# Mutations in an antibody Fv against a DUF2218 domain-containing protein

Target, a DUF2218 domain-containing protein from Alphaproteobacteria: MTETLTYQTGTFTTDHASKYLQQLCKHFAHKIEVEYDPSSARMALPTGPATLAADGDRLTARISGADDAALDRARHIIDDHLKRFAHRENFEAMDWQAA

Starting Fv: VH: EVQLVQSGAEVKKPGESLKISCKGSGYNFIHYRIGWVRQMPGKGLEWMGIINIFLPSKRYSPSFQGQVTISADKSITTAYLQWSSLKASDTAMYYCAREGEDIFADFDYWGQGTLVTVSS VL: DIVMTQTPLSSPVTLGQPASISCRSSQSLVDDDGFIDLSWLQQRPGQPPRLLIYKVSIRASGVPDRFSGSGAGTDFTLKISRVEAEDVGVYYCMQDLQTPPTFGGGTKVEIK

Here is the predicted structure of the unmutated complex.
């Protein structure tokens, strides 16, 4: 059985891109494998590897999955936790695009 | 429906090897981590470890590191817990469990348990 | 490891009456961002555990609303507003803020 990955990229424009990257990684690190610094991250989501990047006022997430259900779960994992950290900005979801 | 079906009860002697199984169905097996929990007779629950099937990777409780091996075969949607040399103190019920949709909802579905009895 | 201490060890209750189970952690379960990873499990006699509550107070799918969770810091409570016969079993709290995840020793709920 061969797993072919598809990718999506989400973006969120915010003055706090690095802060949110680090908050996400800190919370996920006790649950999954995470490597991060203030500007980049790799996370071993159960649906497939994901990366984050903070570049100026842009937070970018690149998720992967074998099917649409995996990508949907990955989007919800990231969006739901960002909602908590970015509540003052009325964040609901990243702008997700096919990679 | 999500199901985790474990292999049947085992009666073993000290020093024997054992590999018990946990077959997942009703969901995409590789997208959810599988953990193992021990319950000694009349006692509470102990987390043993967890496997990320996709990556793959695994993490163990320090109490079980080097004592057991957790593995999976994604082609048959099955996770495993394995001992190379059983001890009488390994007598317990062993559960597999799946992580939840929210990765902070630990263990939303559980297998029925596999009773392992180790006696001379 | 974070030690989880449950009280009482046994809670005999009359049908239709409330039950309250306490769980205390050896250190705060609140991280720097106010996040708490505390769950409650139910194990009916002869059955595997079942997730009841996660994130302190969120009921898992299919869990009746008579179960509620609360707490902060080191002190957490599971309440059953009206105990039914099917609620007999052992209840465990669980933290997963730090590896390894750890469980309380359990509280047996039984009908008297």
């Amino acid at each position: 059985m061969t797993e072919t990955l598809t990718y999506q990229t989400g973006t969120f424009t915010t003055d706090h891109a690095s802060k949110y990257l680090q908050q996400l990684c800190k919370h996920f690190a006790h649950k999954i494998e995470v490597e991060y610094d203030p500007s980049s991250a790799r996370m071993a989501l159960p649906t497939g590897p994901a990366t984050l990047a903070a570049d100026g006022d842009r937070l970018t997430a690149r998720i992967s999955g074998a099917d649409d259900a995996a990508l949907d779960r990955a989007r919800h994992i990231i969006d739901d936790h960002l909602k908590r950290f970015a509540h003052r900005e009325n964040f609901e979801a990243m702008d997700w695009q096919a990679a | 429906e999500v199901q985790l079906v474990q292999s049947g009860a085992e009666v073993k002697k000290p020093g024997e090897s054992l590999k018990i199984s946990c077959k997942g169905s009703g969901y995409n097996f590789i997208h959810y981590r599988i953990g193992w929990v021990r319950q000694m007779p009349g006692k509470g629950l102990e987390w043993m470890g967890i496997i990320n099937i996709f990556l793959p990777s695994k993490r163990y409780s320090p109490s079980f590191q080097g004592q057991v091996t957790i593995s999976a075969d994604k082609s048959i949607t099955t996770a495993y817990l394995q001992w190379s040399s059983l001890k009488a103190s390994d007598t317990a019920m062993y559960y597999c469990a799946r992580e939840g949709e929210d990765i902070f909802a630990d263990f939303d579905y559980w297998g029925q348990g596999t009773l392992v009895t180790v006696s001379s | 490891d974070i030690v989880m201490t449950q009280t009482p060890l046994s809670s005999p209750v009359t049908l239709g009456q409330p039950a309250s189970i306490s769980c205390r952690s050896s250190q705060s379960l609140v991280d720097d961002d106010g996040f708490i990873d505390l769950s409650w499990l139910q194990q009916r006699p002869g059955q595997p555990p079942r997730l009841l509550i996660y994130k302190v107070s969120i009921r898992a799918s299919g869990v009746p609303d008579r179960f509620s969770g609360s707490g902060a810091g080191t002190d957490f409570t599971l309440k059953i507003s009206r105990v039914e016969a099917e609620d007999v079993g052992v209840y465990y709290c669980m933290q997963d803020l730090q590896t390894p995840p750890t469980f309380g020793g359990g509280t047996k709920v039984e009908i008297k």

Antibody residues carry H: (heavy) or L: (light) and are numbered sequentially along each chain; unprefixed residues belong to the target. The heavy chain faces E33, the A44–P49 loop and the helix bearing R73. The light chain faces the helical residues K26, H27, R84 and F85, and both chains meet H30 and K31. All structures and binding outcomes here come from computation rather than experiment.

## Step 1: H:F54T

In CDR-H2, H:F54 rests against L5, G48 and P49. According to the prediction, the H:F54T variant binds about as well as the starting design, which remains the running best. Threonine hydrogen-bonds to the P46 backbone and H:I103 reaches I77, perhaps offsetting the loss of the ring.

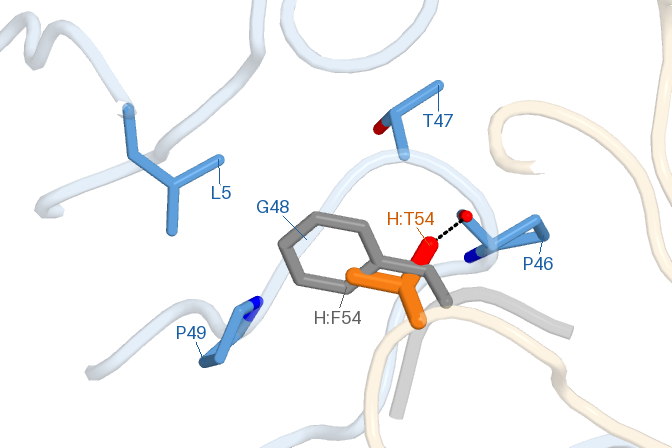
H:F54T, with the old side chain gray, the new one orange and target L5 and P46–P49 blue. The close-ups each come from a single predicted structure, whose polar contacts are dashed; a bond that most other predictions lack is treated as absent in the text.

## Step 2: H:Y32S

H:Y32 in CDR-H1 lies against R73. When H:Y32S is introduced into the running best, predicted binding is weakened. The variant cannot be placed reliably on the target. Serine probably offers too little surface to support the long arginine side chain.

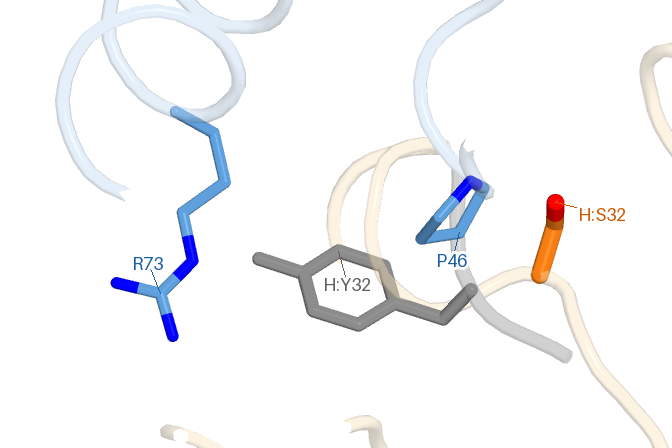
H:Y32S beside target P46 and R73.

## Step 3: L:F35D

L:F35 in CDR-L1 contacts H27 and R84. The computed effect of L:F35D on binding, judged against the running best, is a reduction. No dependable bound structure emerges, but aspartate plausibly lacks the broad face that a ring presents to histidine and arginine.

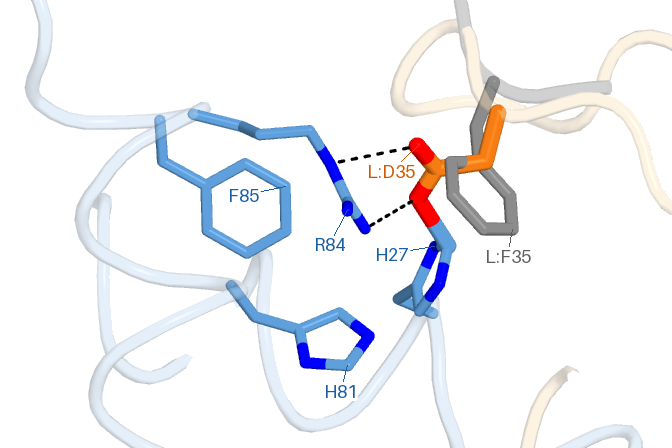
L:F35D with target H27, H81, R84 and F85.

## Step 4: H:F54L

Leucine replaces the ring that meets L5, G48 and P49. The H:F54L variant is predicted to bind better and becomes the running best. Leucine only grazes E3, P46, T47 and G48, so the contacts do not explain the gain. A smaller side chain that stays hydrophobic may fit this loop more easily.

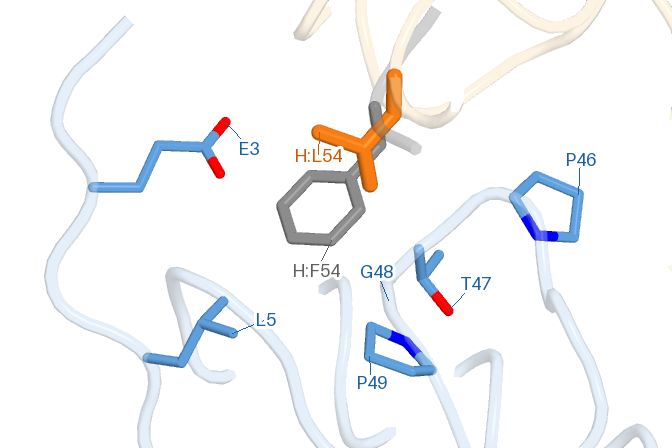
H:F54L with target E3, L5 and P46–P49.

## Step 5: L:F35D

The ring against H27 and R84 again becomes aspartate, now alongside H:L54. When L:F35D enters this running best, modelled binding is weakened. Aspartate touches and hydrogen-bonds to H27 and forms a salt bridge with R84. These polar bonds apparently do not repay the loss of aromatic surface.

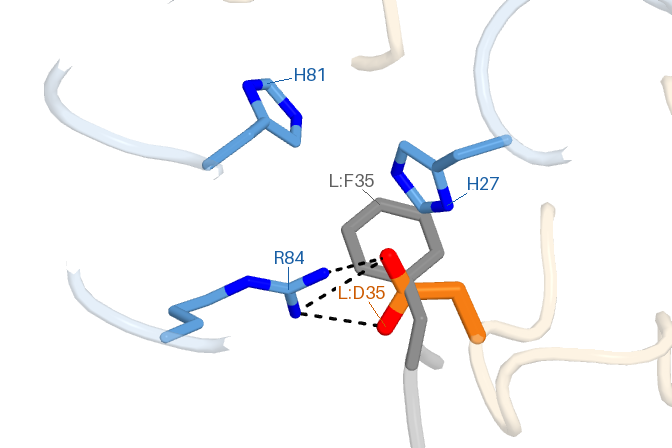
L:F35D near target H27, H81 and R84.

## Step 6: H:H31L/H:R59W

H:H31 in CDR-H1 contacts T47 and A70, and its backbone bonds to R73. H:R59 in CDR-H2 hydrogen-bonds to the backbone of A29, H30 and I32. The predicted effect of H:H31L/H:R59W is a large reduction in binding, with the bound arrangement left uncertain. Tryptophan is unlikely to reproduce arginine's spread of hydrogen bonds, though either mutation could be responsible.

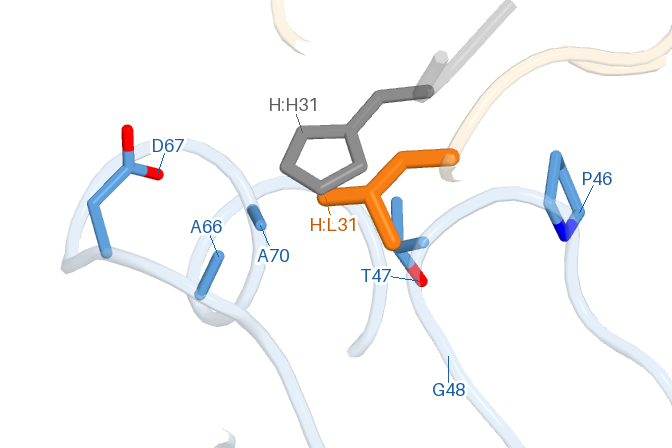
H:H31L with target P46–G48, A66, D67 and A70.

## Step 7: L:D96S

L:D96 in CDR-L3 sits against K31 in a salt bridge, and its backbone bonds to H30. According to the prediction, the L:D96S variant binds much like the running best, which is retained. Serine hydrogen-bonds to K31 and the L:L97 backbone picks up H30, which may compensate for the missing charge.

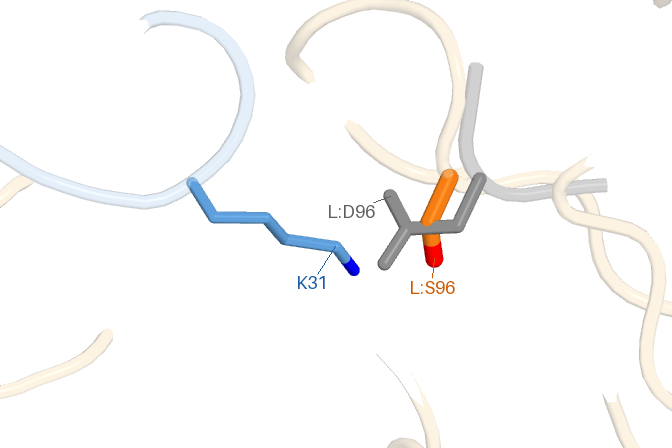
L:D96S beside target K31.

## Step 8: H:R59K/H:D102A

H:R59 bonds to the backbone of A29, H30 and I32, while H:D102 in CDR-H3 only brushes H81. When H:R59K/H:D102A is introduced, predicted binding is weakened, and no reliable complex results. Lysine keeps the charge but may bridge backbone carbonyls less well than arginine; the alanine's share is unknown.

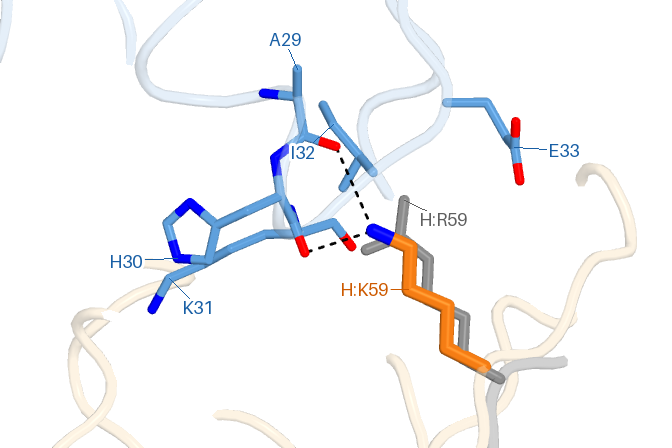
H:R59K along target A29–E33.

## Step 9: H:E99T/L:K55E

H:E99 in CDR-H3 contacts P46 and forms a salt bridge with R73; L:K55 in CDR-L2 scarcely reaches H81. The computed effect of H:E99T/L:K55E is a reduction in binding. The new contacts are uncertain. Losing the R73 charge pair is one possible cause, inseparable here from the light-chain charge reversal.

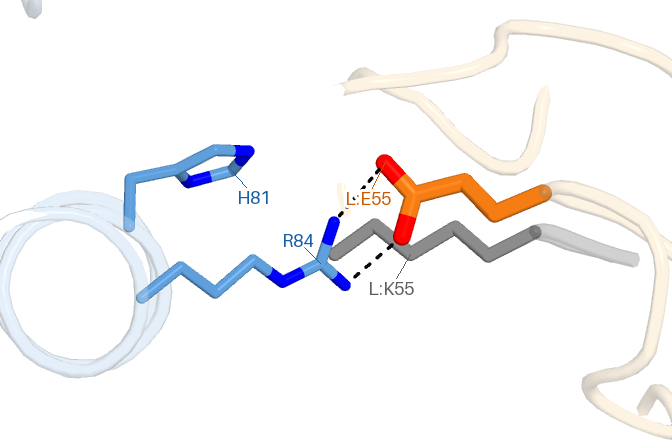
L:K55E near target H81 and R84.

## Step 10: H:L54I

H:L54 makes only glancing contact with E3, P46, T47 and G48. The H:L54I variant is predicted to bind better and becomes the running best. Isoleucine settles against E3, L5 and T47. H:H31 gains A69 and a hydrogen bond to D67, and H:N52 bonds to the L45 backbone. Branching closer to the main chain may seat this hydrophobic residue, and its neighbors, more snugly.

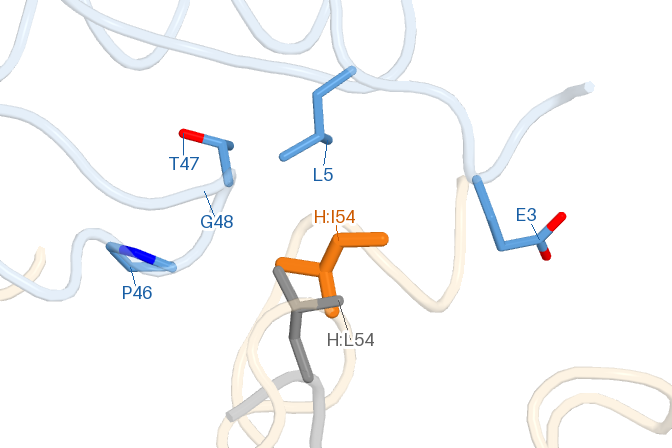
H:L54I with target E3, L5 and P46–G48.

## Step 11: L:D33Y/L:D37L

In CDR-L1, L:D33 hydrogen-bonds to Q23 and touches F85, and L:D37 forms a salt bridge with K31. When L:D33Y/L:D37L is introduced, modelled binding is weakened. Tyrosine meets Q23, K26 and F85, and leucine meets H30. K31 loses an acidic partner and now lies near the positive H:R33, so poorer charge balance may outweigh the added packing, although neither mutation is tested alone.

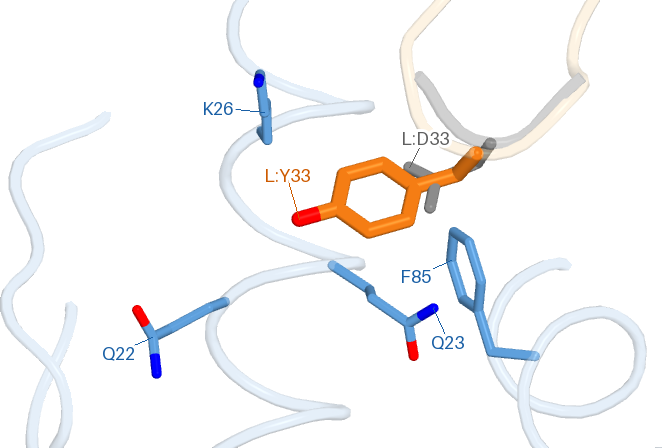
L:D33Y with target Q22, Q23, K26 and F85.

## Step 12: L:T99L

L:T99 in CDR-L3 lightly brushes H30. The predicted effect of L:T99L on binding is essentially neutral, and the running best stands. Leucine makes no persistent target contact, suggesting a peripheral position.

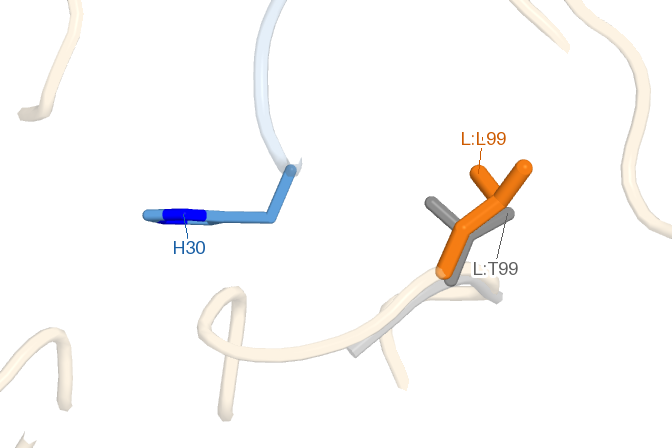
L:T99L near target H30.

## Step 13: H:L55Q

H:L55 in CDR-H2 rests on A44 and P49. According to the prediction, the H:L55Q variant binds worse than the running best. Glutamine keeps only A44, while H:I54 loses L5 and H:K74 loses E3. A polar amide probably suits this nonpolar patch less well.

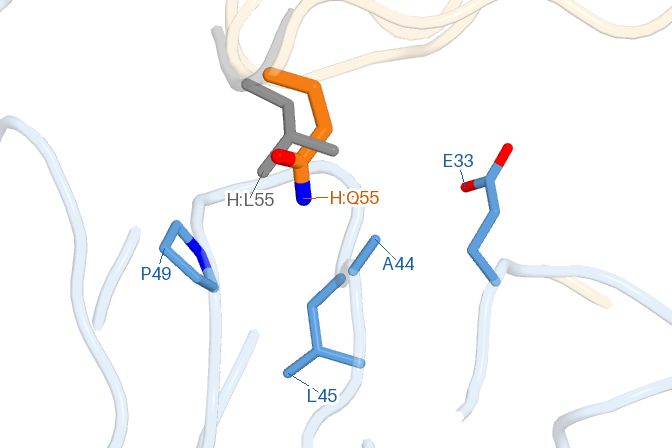
H:L55Q with target E33, A44, L45 and P49.

## Step 14: H:R33K/L:F35Y

H:R33 in CDR-H1 bonds to the K31 backbone and contacts P46; L:F35 lies against H27. When H:R33K/L:F35Y is introduced, predicted binding is greatly weakened, with no trustworthy placement on the target. Both mutations are conservative, which suggests that at least one position has strict geometric demands.

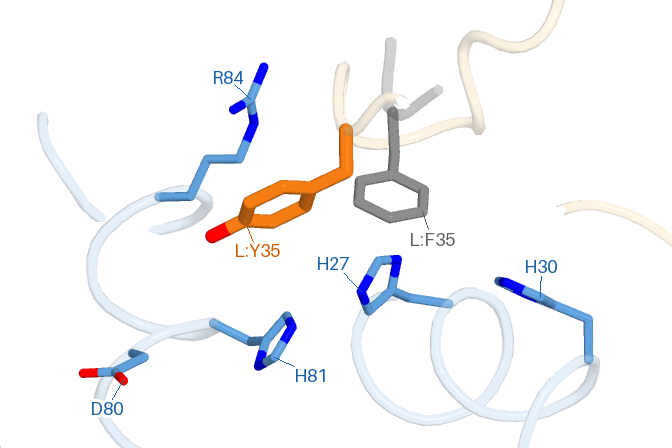
L:F35Y with target H27, H30, D80, H81 and R84.

## Step 15: L:F35V/L:L97F

L:F35 contacts H27, and L:L97 in CDR-L3 just reaches H30. The computed effect of L:F35V/L:L97F is a reduction in binding. Valine touches H27 and R84, and the L:F97 backbone bonds to H30, so the contacts give no clear explanation. A cost from losing the L:F35 ring would agree with the aspartate results, but is not isolated.

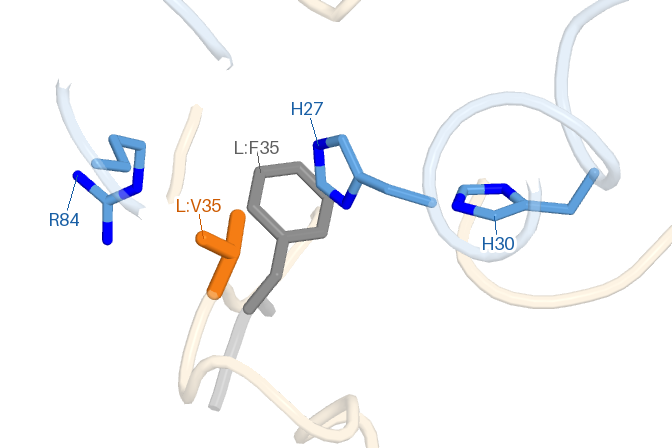
L:F35V beside target H27, H30 and R84.

## Step 16: H:S57L/H:E101D

H:S57 in CDR-H2 hydrogen-bonds to E33. H:E101 in CDR-H3 holds R73 through a backbone hydrogen bond and a salt bridge. The H:S57L/H:E101D variant is predicted to bind better and becomes the running best. Leucine lies along E33, which gains a salt bridge with H:R59, while aspartate keeps only the backbone bond to R73. The new arrangement at E33 may outweigh the lost bonds, but the credit belongs to the pair.

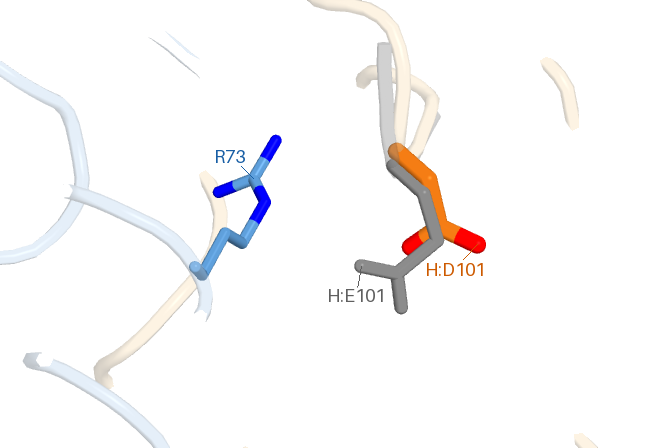
H:E101D beside target R73.

## Step 17: H:N28S/H:Y32F

In CDR-H1, H:N28 grazes A69 and H:Y32 supports R73. When H:N28S/H:Y32F is introduced, modelled binding is weakened. Serine skims D67 and phenylalanine retains R73, but H:H31 loses A69 and H:I54 loses T47. The pair may loosen neighboring packing.

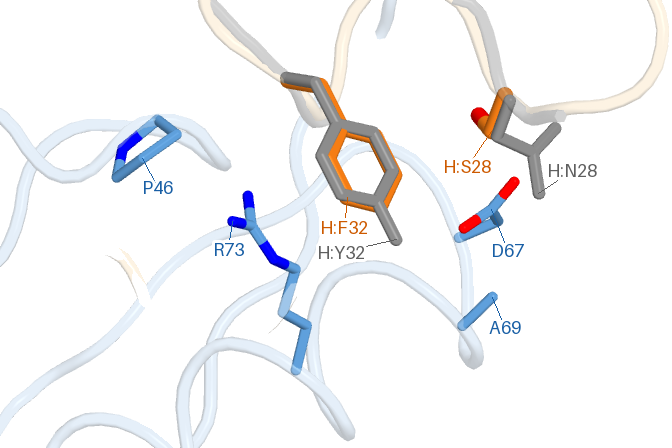
H:N28S/H:Y32F with target P46, D67, A69 and R73.

## Step 18: H:H31S/H:Y32F

H:H31 contacts T47, A69 and A70, hydrogen-bonds to D67 and bonds through its backbone to R73, against which H:Y32 rests. The predicted effect of H:H31S/H:Y32F is an improvement in binding, and both mutations are kept. Serine retains only the backbone bond, and phenylalanine stays on R73.

H:I30 gains A66, H:I54 trades E3 for G48, and H:R59 bonds to the H30 backbone, while H:L55 loses G48 and H:G100 loses its bond to R73. The smaller serine may let the loops resettle. H:Y32F also appears in the weaker pair of step 17, so its own contribution is unresolved.

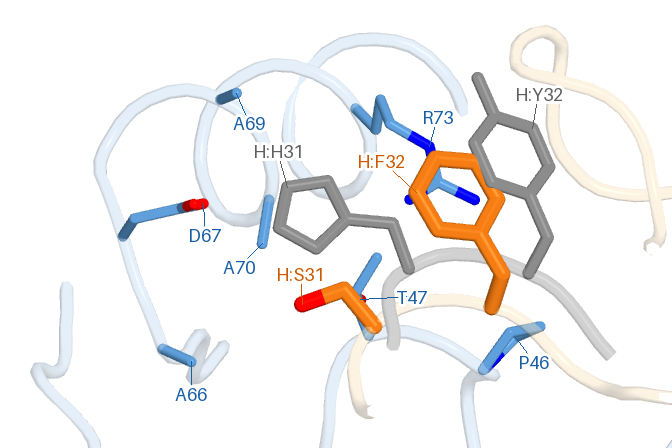
H:H31S/H:Y32F with target T47, A66, D67, A69, A70 and R73.

## The final design

Best design overall: VH: EVQLVQSGAEVKKPGESLKISCKGSGYNFISFRIGWVRQMPGKGLEWMGIINIILPLKRYSPSFQGQVTISADKSITTAYLQWSSLKASDTAMYYCAREGDDIFADFDYWGQGTLVTVSS VL: DIVMTQTPLSSPVTLGQPASISCRSSQSLVDDDGFIDLSWLQQRPGQPPRLLIYKVSIRASGVPDRFSGSGAGTDFTLKISRVEAEDVGVYYCMQDLQTPPTFGGGTKVEIK

It carries H:H31S/H:Y32F/H:F54I/H:S57L/H:E101D and an unchanged light chain. It is predicted to bind far better than the start, with a confidently modelled interface.

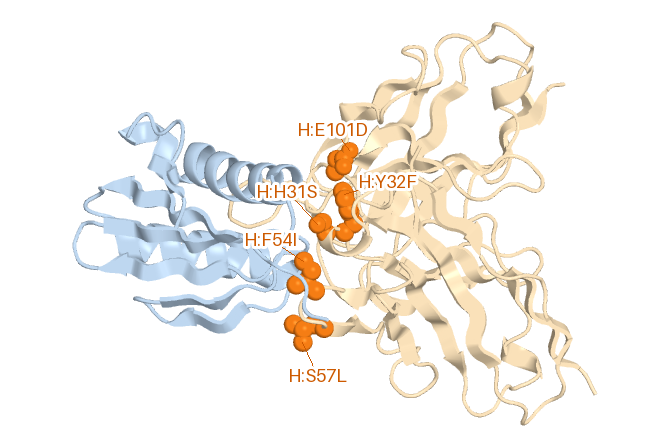
The final complex, with the target pale blue, the binder pale orange and side chains that differ from the start as orange spheres.

## What the target wants from a binder

At the A44–P49 loop, the predictions favor aliphatic side chains: isoleucine over leucine at H:54, both over phenylalanine or threonine, and leucine over glutamine at H:55. They favor rings against R73 at H:32 and against H27 and R84 at L:35. H:I103 and H:F104, never varied, provide hydrophobic contact around F28, P46 and I77.

On the polar side, the favored design keeps H:R33 and H:R59 bonded to the backbone around K31, and CDR-L1 aspartates facing Q23, K26, H27 and K31. It also has a small residue at H:31, leucine at H:57 and aspartate at H:101. Where these positions are tested, the evidence comes only from paired mutations.

The predictions disfavor replacing the H:32 or L:35 ring with a small polar residue, even when a salt bridge forms. Less certainly, they disfavor replacing either arginine or removing the acids at H:99, L:33 and L:37.